# Computed Effects of Mutations in an Antibody Fv Facing a Glutaredoxin Domain-Containing Protein

The targeted surface poses a mixed chemical problem. Acidic and basic side chains lie close together, so a charge that attracts one neighbor can repel the next. Beside them runs a polar loop with exposed backbone, and a helix offers small aliphatic side chains. A binder has to serve all three.

The target is a glutaredoxin domain-containing protein from Alphaproteobacteria; the sequence shown may be one domain of it. The binder is an antibody Fv with a heavy chain (HC) and a light chain (LC). Every structure and binding effect below is a computed estimate, not a measurement, and needs experimental confirmation.

Target sequence: MPKAILYRMDLPNYTCGYGTAARDLLRQQNYDIEEHILRTRRETDAFKDKHHITTTPLIFIDGAKIGGFTDLKKHLKAKKPNTKRFWKR

Starting Fv sequence: VH: EVQLAESGGGLVQPGGSLRLSCAASGFTISDYGMHWVRQVTGNGLEWVSTINRGGSTYYSDSVKGRFTVSRENAKNALFLQINGLRAGDTAVYYCARDKDGNSGAAELWGRGTLVTVSS VL: DIQMTQSPSSLSASLGDRVTITCRASQTLFNPLNWYQQKPGKAPKLLIYGAILRGIGVPSRFSGSGSGTDFTLTISSLQPEDFATYYCQQSDEEGRLTFGQGTRLEIK

Structure prediction before any mutation:
Amino acid sequence: MPKAILYRMDLPNYTCGYGTAARDLLRQQNYDIEEHILRTRRETDAFKDKHHITTTPLIFIDGAKIGGFTDLKKHLKAKKPNTKRFWKR
Amino acid sequence: EVQLAESGGGLVQPGGSLRLSCAASGFTISDYGMHWVRQVTGNGLEWVSTINRGGSTYYSDSVKGRFTVSRENAKNALFLQINGLRAGDTAVYYCARDKDGNSGAAELWGRGTLVTVSS
Amino acid sequence: DIQMTQSPSSLSASLGDRVTITCRASQTLFNPLNWYQQKPGKAPKLLIYGAILRGIGVPSRFSGSGSGTDFTLTISSLQPEDFATYYCQQSDEEGRLTFGQGTRLEIK
């Protein structure tokens, strides 16, 4: 199975919907997902600073930085065309 | 058999009160954000209230100050105290569970309970 | 306050048709858009979440698309069980939900 690393925010009062969407999209594509959950605002801000990002999630595939949810969608689209129908999304 | 079941609706006079209940089965209610959404017959969906996983509560402007959402973890149940009822509060009231804690997608819904405020 | 406007408010369509329903937000959404299906006398059902992901048991003929303020729900080949009312819905960072006014899909 291809390997993905997913960092997503899940606070007591807020869960990043793009983060859970990325998780579920990776699951649909049969990735082995290593999930890292950012559980505080402070931890999230430090992570964003470290990786020079402004939003979550952050996704790596086979060691390469993909980016966020929009970048994941583009990445998966570029992997067609065998039997996958990315337009259905 | 993951389910939500609302109860406590009925006919009330203007200015009256009801306590709506939402029993959760097959999951622990405190692990999820929970929502109340209402629907006037023949009309669209209107968000009423949320209690998030962390316990913070939020209300639509139309009900703020009159309605109180709470949960009782020992009973695995969500409640909505609805006071100062008006004709405009007549609706079916649904409880719903957030999909991923507090992601804002209401995945699991009860069947609803009808509140009728006499004119 | 953020406003969610669906188009059309109602439409009639035949079995096998491709149906498109749009949702416009008054400002860029904080969270990805969700879509719900509701049949008469029943509770709503989560149809699309994360703007593009199908909910549990949702057939592949349903798809979501769009970004920013403009979103689309597409049914690629209309089936009898698809005659229902469809709602888009956003959530803000405080957890307030806002639904569109709904789109009623009827048999032509």

Numbering is sequential along each chain. In the starting model, CDR-H2 and CDR-H3 cover the target loop from Leu11 to Thr15 and the charged residues Asp10, Arg23 and Asp24. The light chain covers Tyr14, Tyr18 and the helical residues Ala21, Leu25, Phe69 and Lys73. Each candidate is compared with the incumbent, the best design so far.

## 1. LC L53I with LC R54W

Both mutations sit in CDR-L2. In the incumbent, LC Leu53 packs against target Ala21 and Leu25, while LC Arg54 has only marginal contact with target Lys88. The candidate is expected to be a much weaker binder, and the incumbent stays. Ile53 still reaches Ala21 but no longer Leu25, whereas Trp54 gains contact with target Phe86 and Trp87. The lost aliphatic contact with Leu25 may outweigh the new aromatic ones.

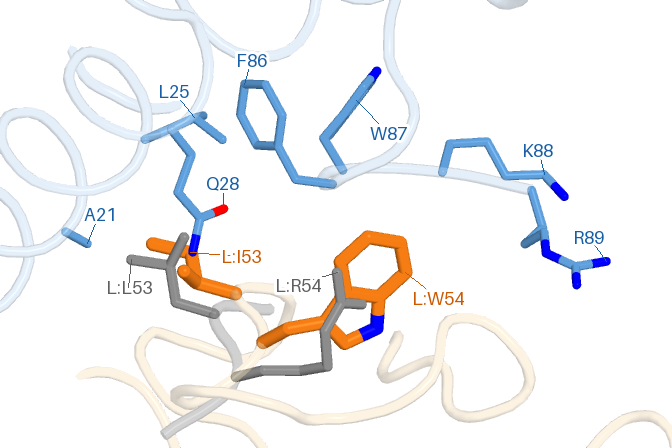
LC L53I and R54W near target Ala21, Leu25, Phe86, Trp87 and Lys88, with old side chains gray, new ones orange and target residues blue. In every panel, a dashed line is a polar contact in that particular model; only those that persist from model to model count as bonds in the text.

## 2. HC N102H with LC G50W

HC Asn102, in CDR-H3, hydrogen-bonds through its side chain to the backbone of target Pro12, packs on Asn13 and Tyr14, and makes backbone hydrogen bonds to Thr15. LC Gly50, in CDR-L2, lies at the edge of Ala21 and Phe69. Predicted binding is reduced, so neither mutation is kept. Trp50 packs on Gly17, Tyr18, Ala21 and Phe69, but the binder shifts, His102 keeps only slight contact with Thr15, and LC Asn31 loses its hydrogen bond to Tyr14. The bulk of Trp probably contributes to the shift.

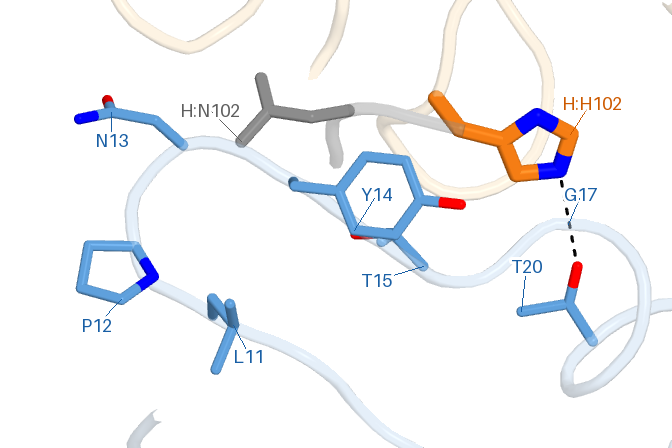
HC N102H beside target Pro12, Asn13, Tyr14 and Thr15.

## 3. LC F30V with LC N31I

These CDR-L1 neighbors both serve target Tyr14: Phe30 packs on it and Asn31 hydrogen-bonds to it. Together the mutations are predicted to diminish binding, and the incumbent is unchanged. Val30 is left with a glancing contact to Tyr18, and Ile31 with similar ones to Tyr14 and Tyr18. Ile has no polar side-chain group to replace the hydrogen bond of Asn, which likely accounts for part of the loss.

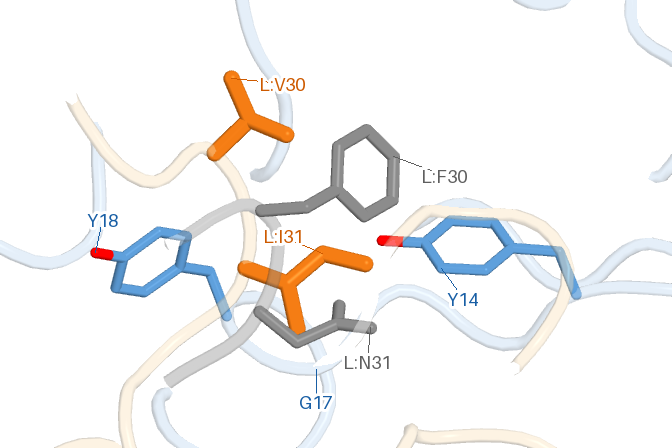
LC F30V and N31I near target Tyr14, Gly17 and Tyr18.

## 4. LC Y49H with LC L53Y

LC Tyr49 is a framework residue that hydrogen-bonds to target Asp24 and packs on it; LC Leu53 again covers Ala21 and Leu25. This pair is predicted to destabilize the complex strongly and is dropped. The model cannot place either new side chain reliably, so there are no new contacts to interpret. One possibility is that Tyr, larger and more polar than Leu, suits the aliphatic patch poorly.

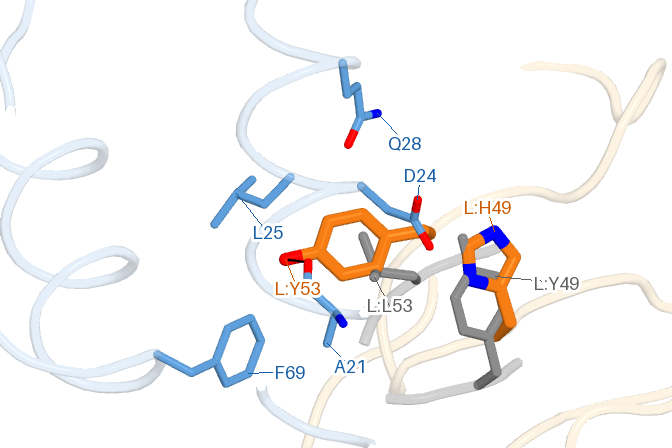
LC Y49H and L53Y near target Ala21, Asp24 and Leu25.

## 5. HC N52Y with HC D100T

HC Asn52, in CDR-H2, packs on target Asn13. HC Asp100, in CDR-H3, forms a salt bridge with Arg23, packs on Thr20 and makes a backbone hydrogen bond to Thr15, though it also lies near the like-charged Asp24. The candidate is expected to be a weaker binder; the incumbent remains. Tyr52 still packs on Asn13, and HC Ser56 newly hydrogen-bonds there. Thr100 keeps only Thr20, and the salt bridge from HC Lys99 to Asp24 disappears too. Neutral Thr cannot pair with Arg23, a likely cost.

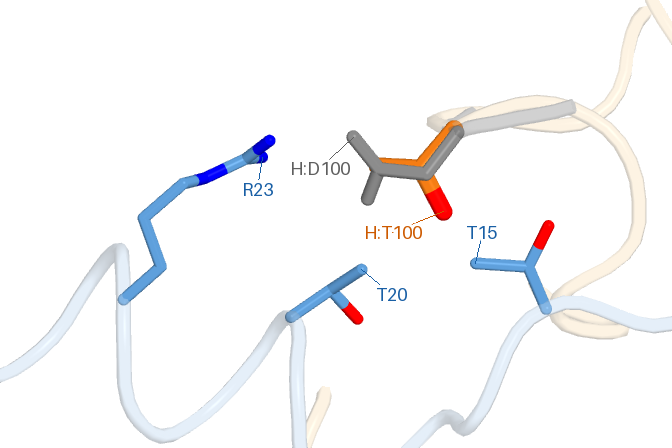
HC D100T beside target Thr15, Thr20 and Arg23.

## 6. LC P32V with LC I52F

LC Pro32 in CDR-L1 packs on target Gly17 and Tyr18, and LC Ile52 in CDR-L2 packs on Phe69 and the side chain of Lys73. Predicted binding is reduced, and both original residues stay. Yet Val32 and Phe52 touch the same target residues as their predecessors. The one listed loss is the hydrogen bond from LC Asn31 to Tyr14, which may matter but does not fully explain the result.

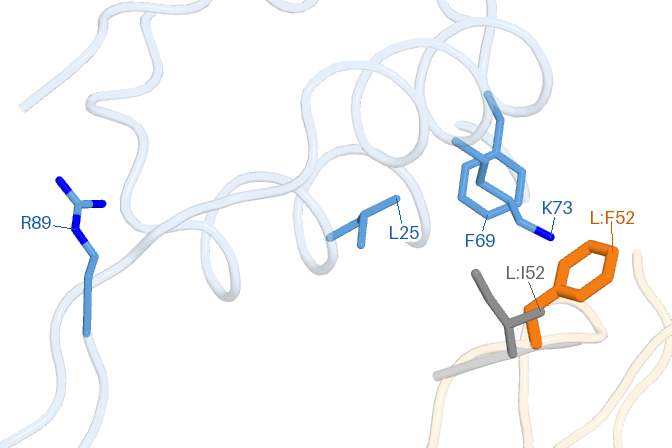
LC I52F near target Leu25, Phe69 and Lys73.

## 7. HC N52T with HC S56N

Both positions belong to CDR-H2. Asn52 packs on target Asn13, while Ser56 has no steady contact with the target. The pair is predicted to boost binding and is carried forward as the new incumbent. Thr52 both packs on Asn13 and hydrogen-bonds to it; Asn56 packs there as well and adds a backbone hydrogen bond. HC Asn102 gives up its hydrogen bond to the backbone of Pro12. Denser polar contact around Asn13 plausibly compensates, though the two mutations cannot be credited separately.

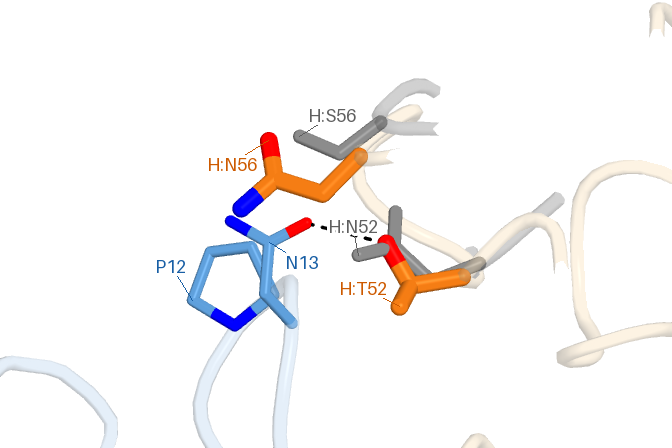
HC N52T and S56N around target Pro12 and Asn13.

## 8. LC N31I with LC L53Y

In the new incumbent, LC Asn31 hydrogen-bonds to target Tyr14 and to the backbone of Gly17, and LC Leu53 keeps its packing on Ala21 and Leu25. With both replaced, the candidate is expected to be a far weaker binder and is not adopted. Neither new side chain has a dependable modelled position, so the contacts cannot show how the damage arises. Ile31 does lack the polar group needed for the original side-chain hydrogen bonds.

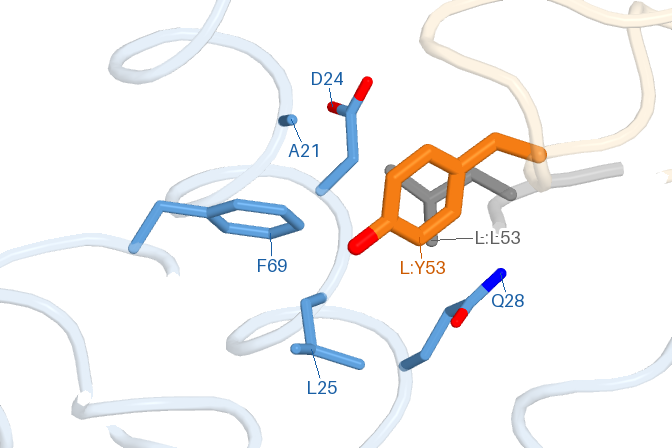
LC L53Y near target Ala21, Asp24 and Leu25.

## 9. HC T52F with HC D100N

HC Thr52 packs on and hydrogen-bonds to target Asn13; HC Asp100 holds Arg23 by a salt bridge, packs on Thr20 and uses its backbone to reach Thr15. Changing both is predicted to destabilize the complex, leaving the incumbent in place. Phe52 retains only packing. Asn100 still touches Thr20 and hydrogen-bonds to Arg23, but the salt bridge is gone, as is the one between HC Lys99 and Asp24. Losing the negative charge at 100 is a probable contributor.

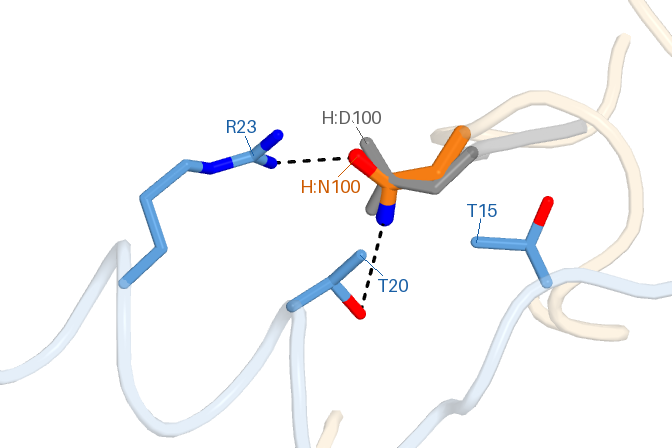
HC D100N beside target Thr15, Thr20 and Arg23.

## 10. HC G101D with HC S103G

In CDR-H3, Gly101 merely skirts target Thr15, whereas Ser103 packs on it. Predicted binding is greatly reduced, and the incumbent holds. Asp101 comes close to target Asp10, and Gly103 keeps only faint contact with Thr15 and Gly17. HC Asn102 loses its backbone hydrogen bonds to Thr15, despite gaining one from its side chain to the backbone of Pro12. Repulsion between the two acids offers a reasonable partial explanation.

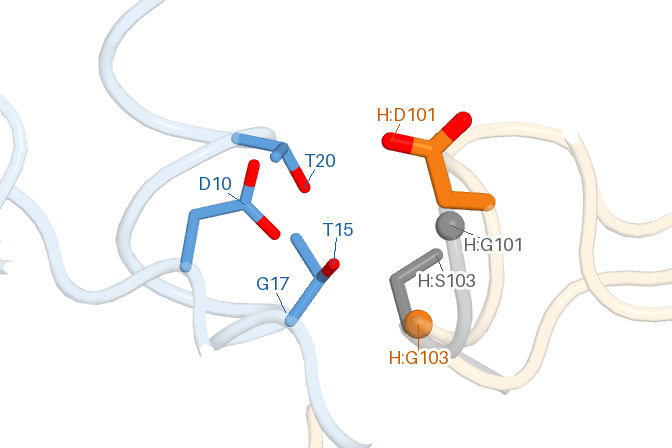
HC G101D and S103G near target Asp10, Thr15, Gly17 and Thr20.

## 11. HC D100E with LC G50L

The incumbent's HC Asp100 pairs with target Arg23, packs on Thr20 and lies near Asp24, while LC Gly50 only grazes Ala21 and Phe69. The combination is predicted to diminish binding severely, so it goes no further. Glu100 preserves the salt bridge and packs on Thr15 and Thr20; Leu50 packs on Gly17 and Ala21. Elsewhere, LC Glu93 loses its salt bridge with Arg41. That lost charge pairing may weaken the complex, but the contacts do not settle which mutation is responsible.

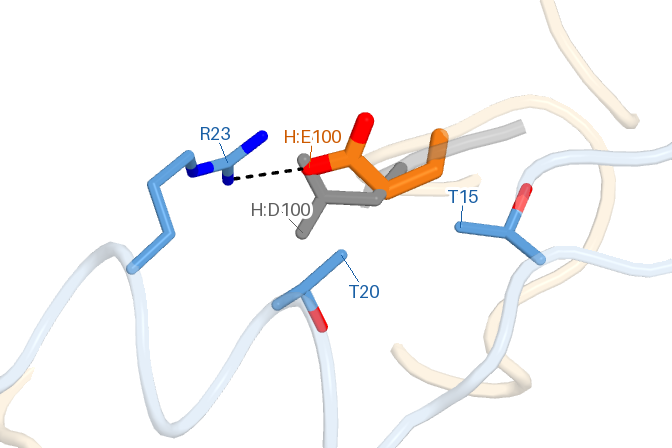
HC D100E beside target Thr15, Thr20 and Arg23.

## 12. HC D100E with LC A51D

HC Asp100 starts from the same contacts with Arg23, Thr20 and Thr15, and LC Ala51 in CDR-L2 has no steady target contact. The candidate is expected to be a stronger binder, and both mutations enter the incumbent. Glu100 again pairs with Arg23 and packs on Thr15 and Thr20, while Asp51 sits at the margin of Tyr18 and Lys73. Several contacts elsewhere are lost, including the packing of HC Ser103 on Thr15. Retained negative charge at 100 fits the gain, but the contacts explain it only partly.

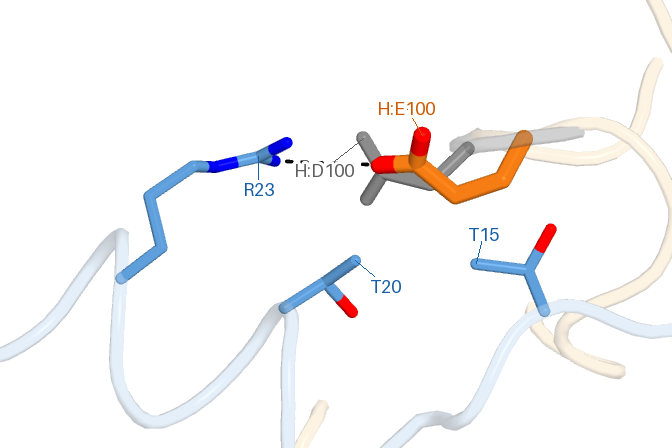
HC D100E, paired here with LC A51D, beside target Thr15, Thr20 and Arg23.

## 13. HC E100S with LC L53H

HC Glu100 now bridges to target Arg23 and packs on Thr15 and Thr20; LC Leu53 packs on Ala21 and Leu25. Replacing both is predicted to destabilize the complex strongly, and the incumbent survives intact. His53 actually contacts more, packing on Ala21, Asp24 and Leu25 and hydrogen-bonding to the backbone of Ala21. Ser100, by contrast, only brushes Thr15. Without a charge it cannot replace the salt bridge, a likely part of the loss.

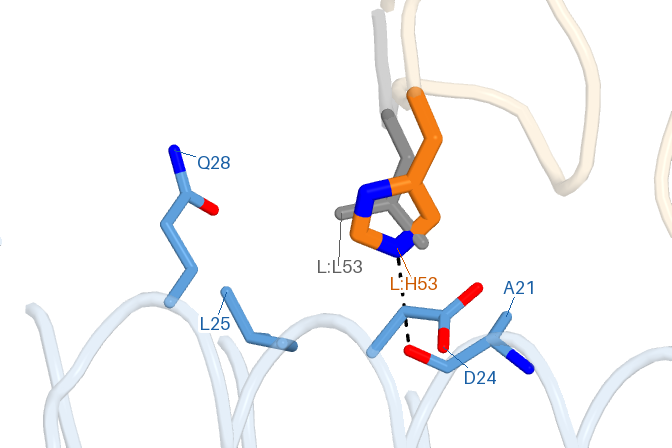
LC L53H near target Ala21, Asp24 and Leu25.

## 14. HC R53Y with LC N31F

HC Arg53, in CDR-H2, forms a salt bridge with target Asp10 and hydrogen-bonds to the backbone of Leu11. LC Asn31 packs on Tyr14 and hydrogen-bonds to it. Predicted binding is reduced, and both residues are retained. Tyr53 packs on Pro12 instead, and Phe31 keeps the packing on Tyr14 without the hydrogen bond. Losing the positive charge opposite Asp10 probably hurts, with Phe31 a possible second cause.

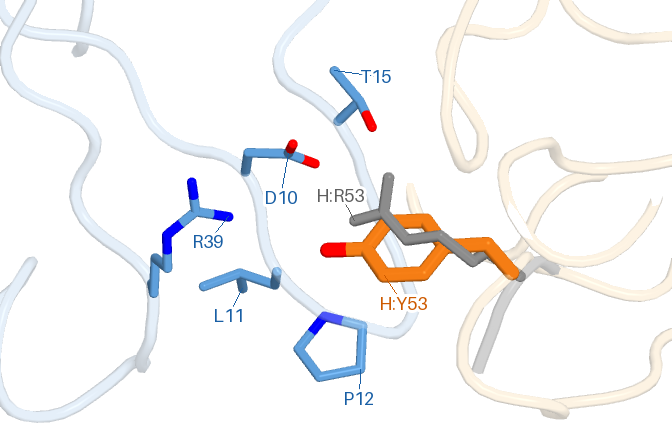
HC R53Y near target Asp10, Leu11 and Pro12.

## 15. HC S103T with LC F30D

In this incumbent, HC Ser103 scarcely meets target Thr15, while LC Phe30 packs on Tyr14. The double mutation is predicted to stabilize the complex and becomes part of the incumbent. Thr103 packs on Thr15 and Gly17, whereas Asp30 has only slight contact with Tyr18. HC Glu100 gives up its packing on Thr15 and Thr20 but adds a salt bridge with Arg8. The extra methyl group of Thr may help fill the contact at 103; the role of Asp30 is unclear.

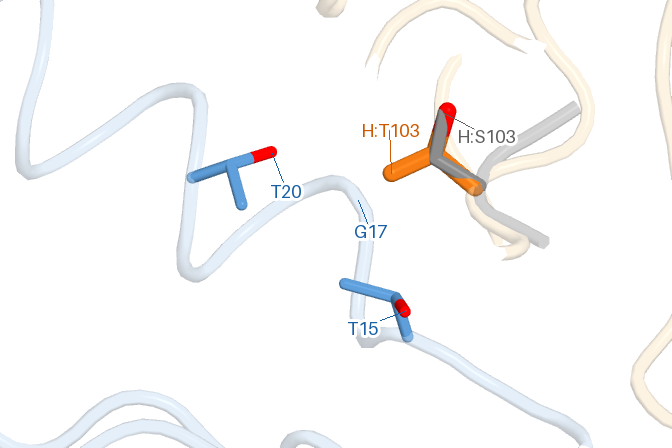
HC S103T near target Thr15, Gly17 and Thr20.

## 16. HC G101T with LC E93R

HC Gly101 lies at the edge of target Thr15. LC Glu93, in CDR-L3, packs on Tyr14 and forms a salt bridge with Arg41. The candidate is expected to be a weaker binder, and neither mutation is accepted. Thr101 packs on and hydrogen-bonds to Thr15, but Arg93 keeps only the packing on Tyr14. The salt bridge from HC Glu100 to Arg8 also vanishes. Placing a positive charge near Arg41, where a negative one had paired, is a plausible cause.

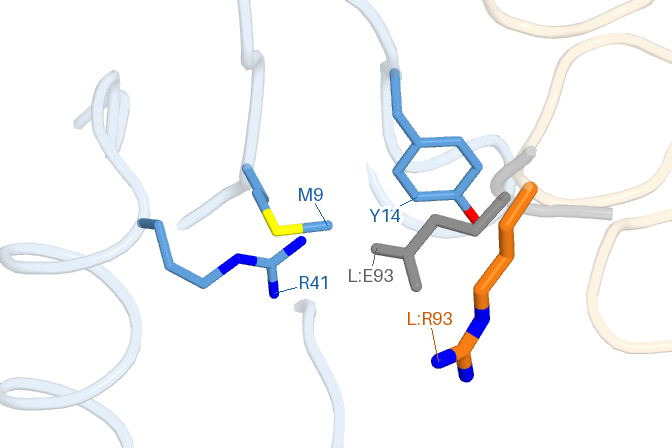
LC E93R near target Met9, Tyr14 and Arg41.

## The final design

The last incumbent carries HC N52T, S56N, D100E and S103T with LC F30D and A51D. It is the best design overall and is expected to be a far stronger binder than the starting Fv.

Final Fv sequence: VH: EVQLAESGGGLVQPGGSLRLSCAASGFTISDYGMHWVRQVTGNGLEWVSTITRGGNTYYSDSVKGRFTVSRENAKNALFLQINGLRAGDTAVYYCARDKEGNTGAAELWGRGTLVTVSS VL: DIQMTQSPSSLSASLGDRVTITCRASQTLDNPLNWYQQKPGKAPKLLIYGDILRGIGVPSRFSGSGSGTDFTLTISSLQPEDFATYYCQQSDEEGRLTFGQGTRLEIK

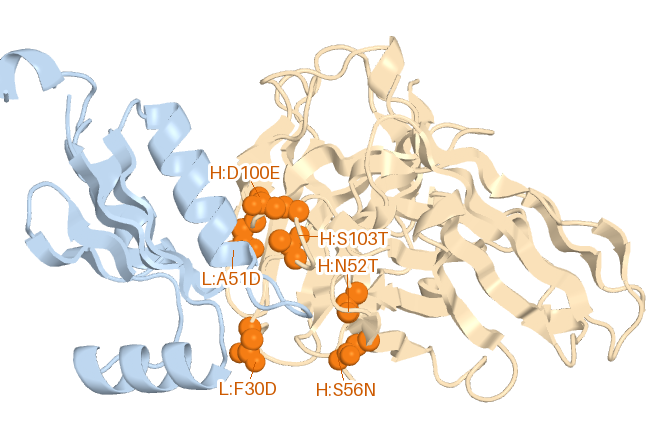
The whole final complex, with the target pale blue, the binder pale orange and the side chains that differ from the start shown as orange spheres.

## What this target wants from a binder

The predictions favor charge matching first. HC position 100 calls for an acid facing Arg23, and in the final model Glu100 also pairs with Arg8; Thr, Asn and Ser there all appear in weaker candidates. HC Arg53 suits Asp10, and LC Glu93 suits Arg41. An acid at HC 101, close to Asp10, is best avoided.

The loop favors compact polar groups: Thr52 and Asn56 around Asn13, Asn102 along the backbone, and Thr103 against Thr15 and Gly17. On the light chain, Asn31 serves Tyr14 better than Ile or Phe appears to, and Asp51 hydrogen-bonds to Tyr18 in the final model.

The aliphatic patch favors Leu at LC 53, against Ala21 and Leu25. Ile, Tyr and His there all accompany large predicted losses, even where His adds contacts. Large side chains at LC 50 also look unwise.

Because every candidate changes two residues, these preferences remain inferences about single positions. More contact alone does not reliably mean stronger predicted binding.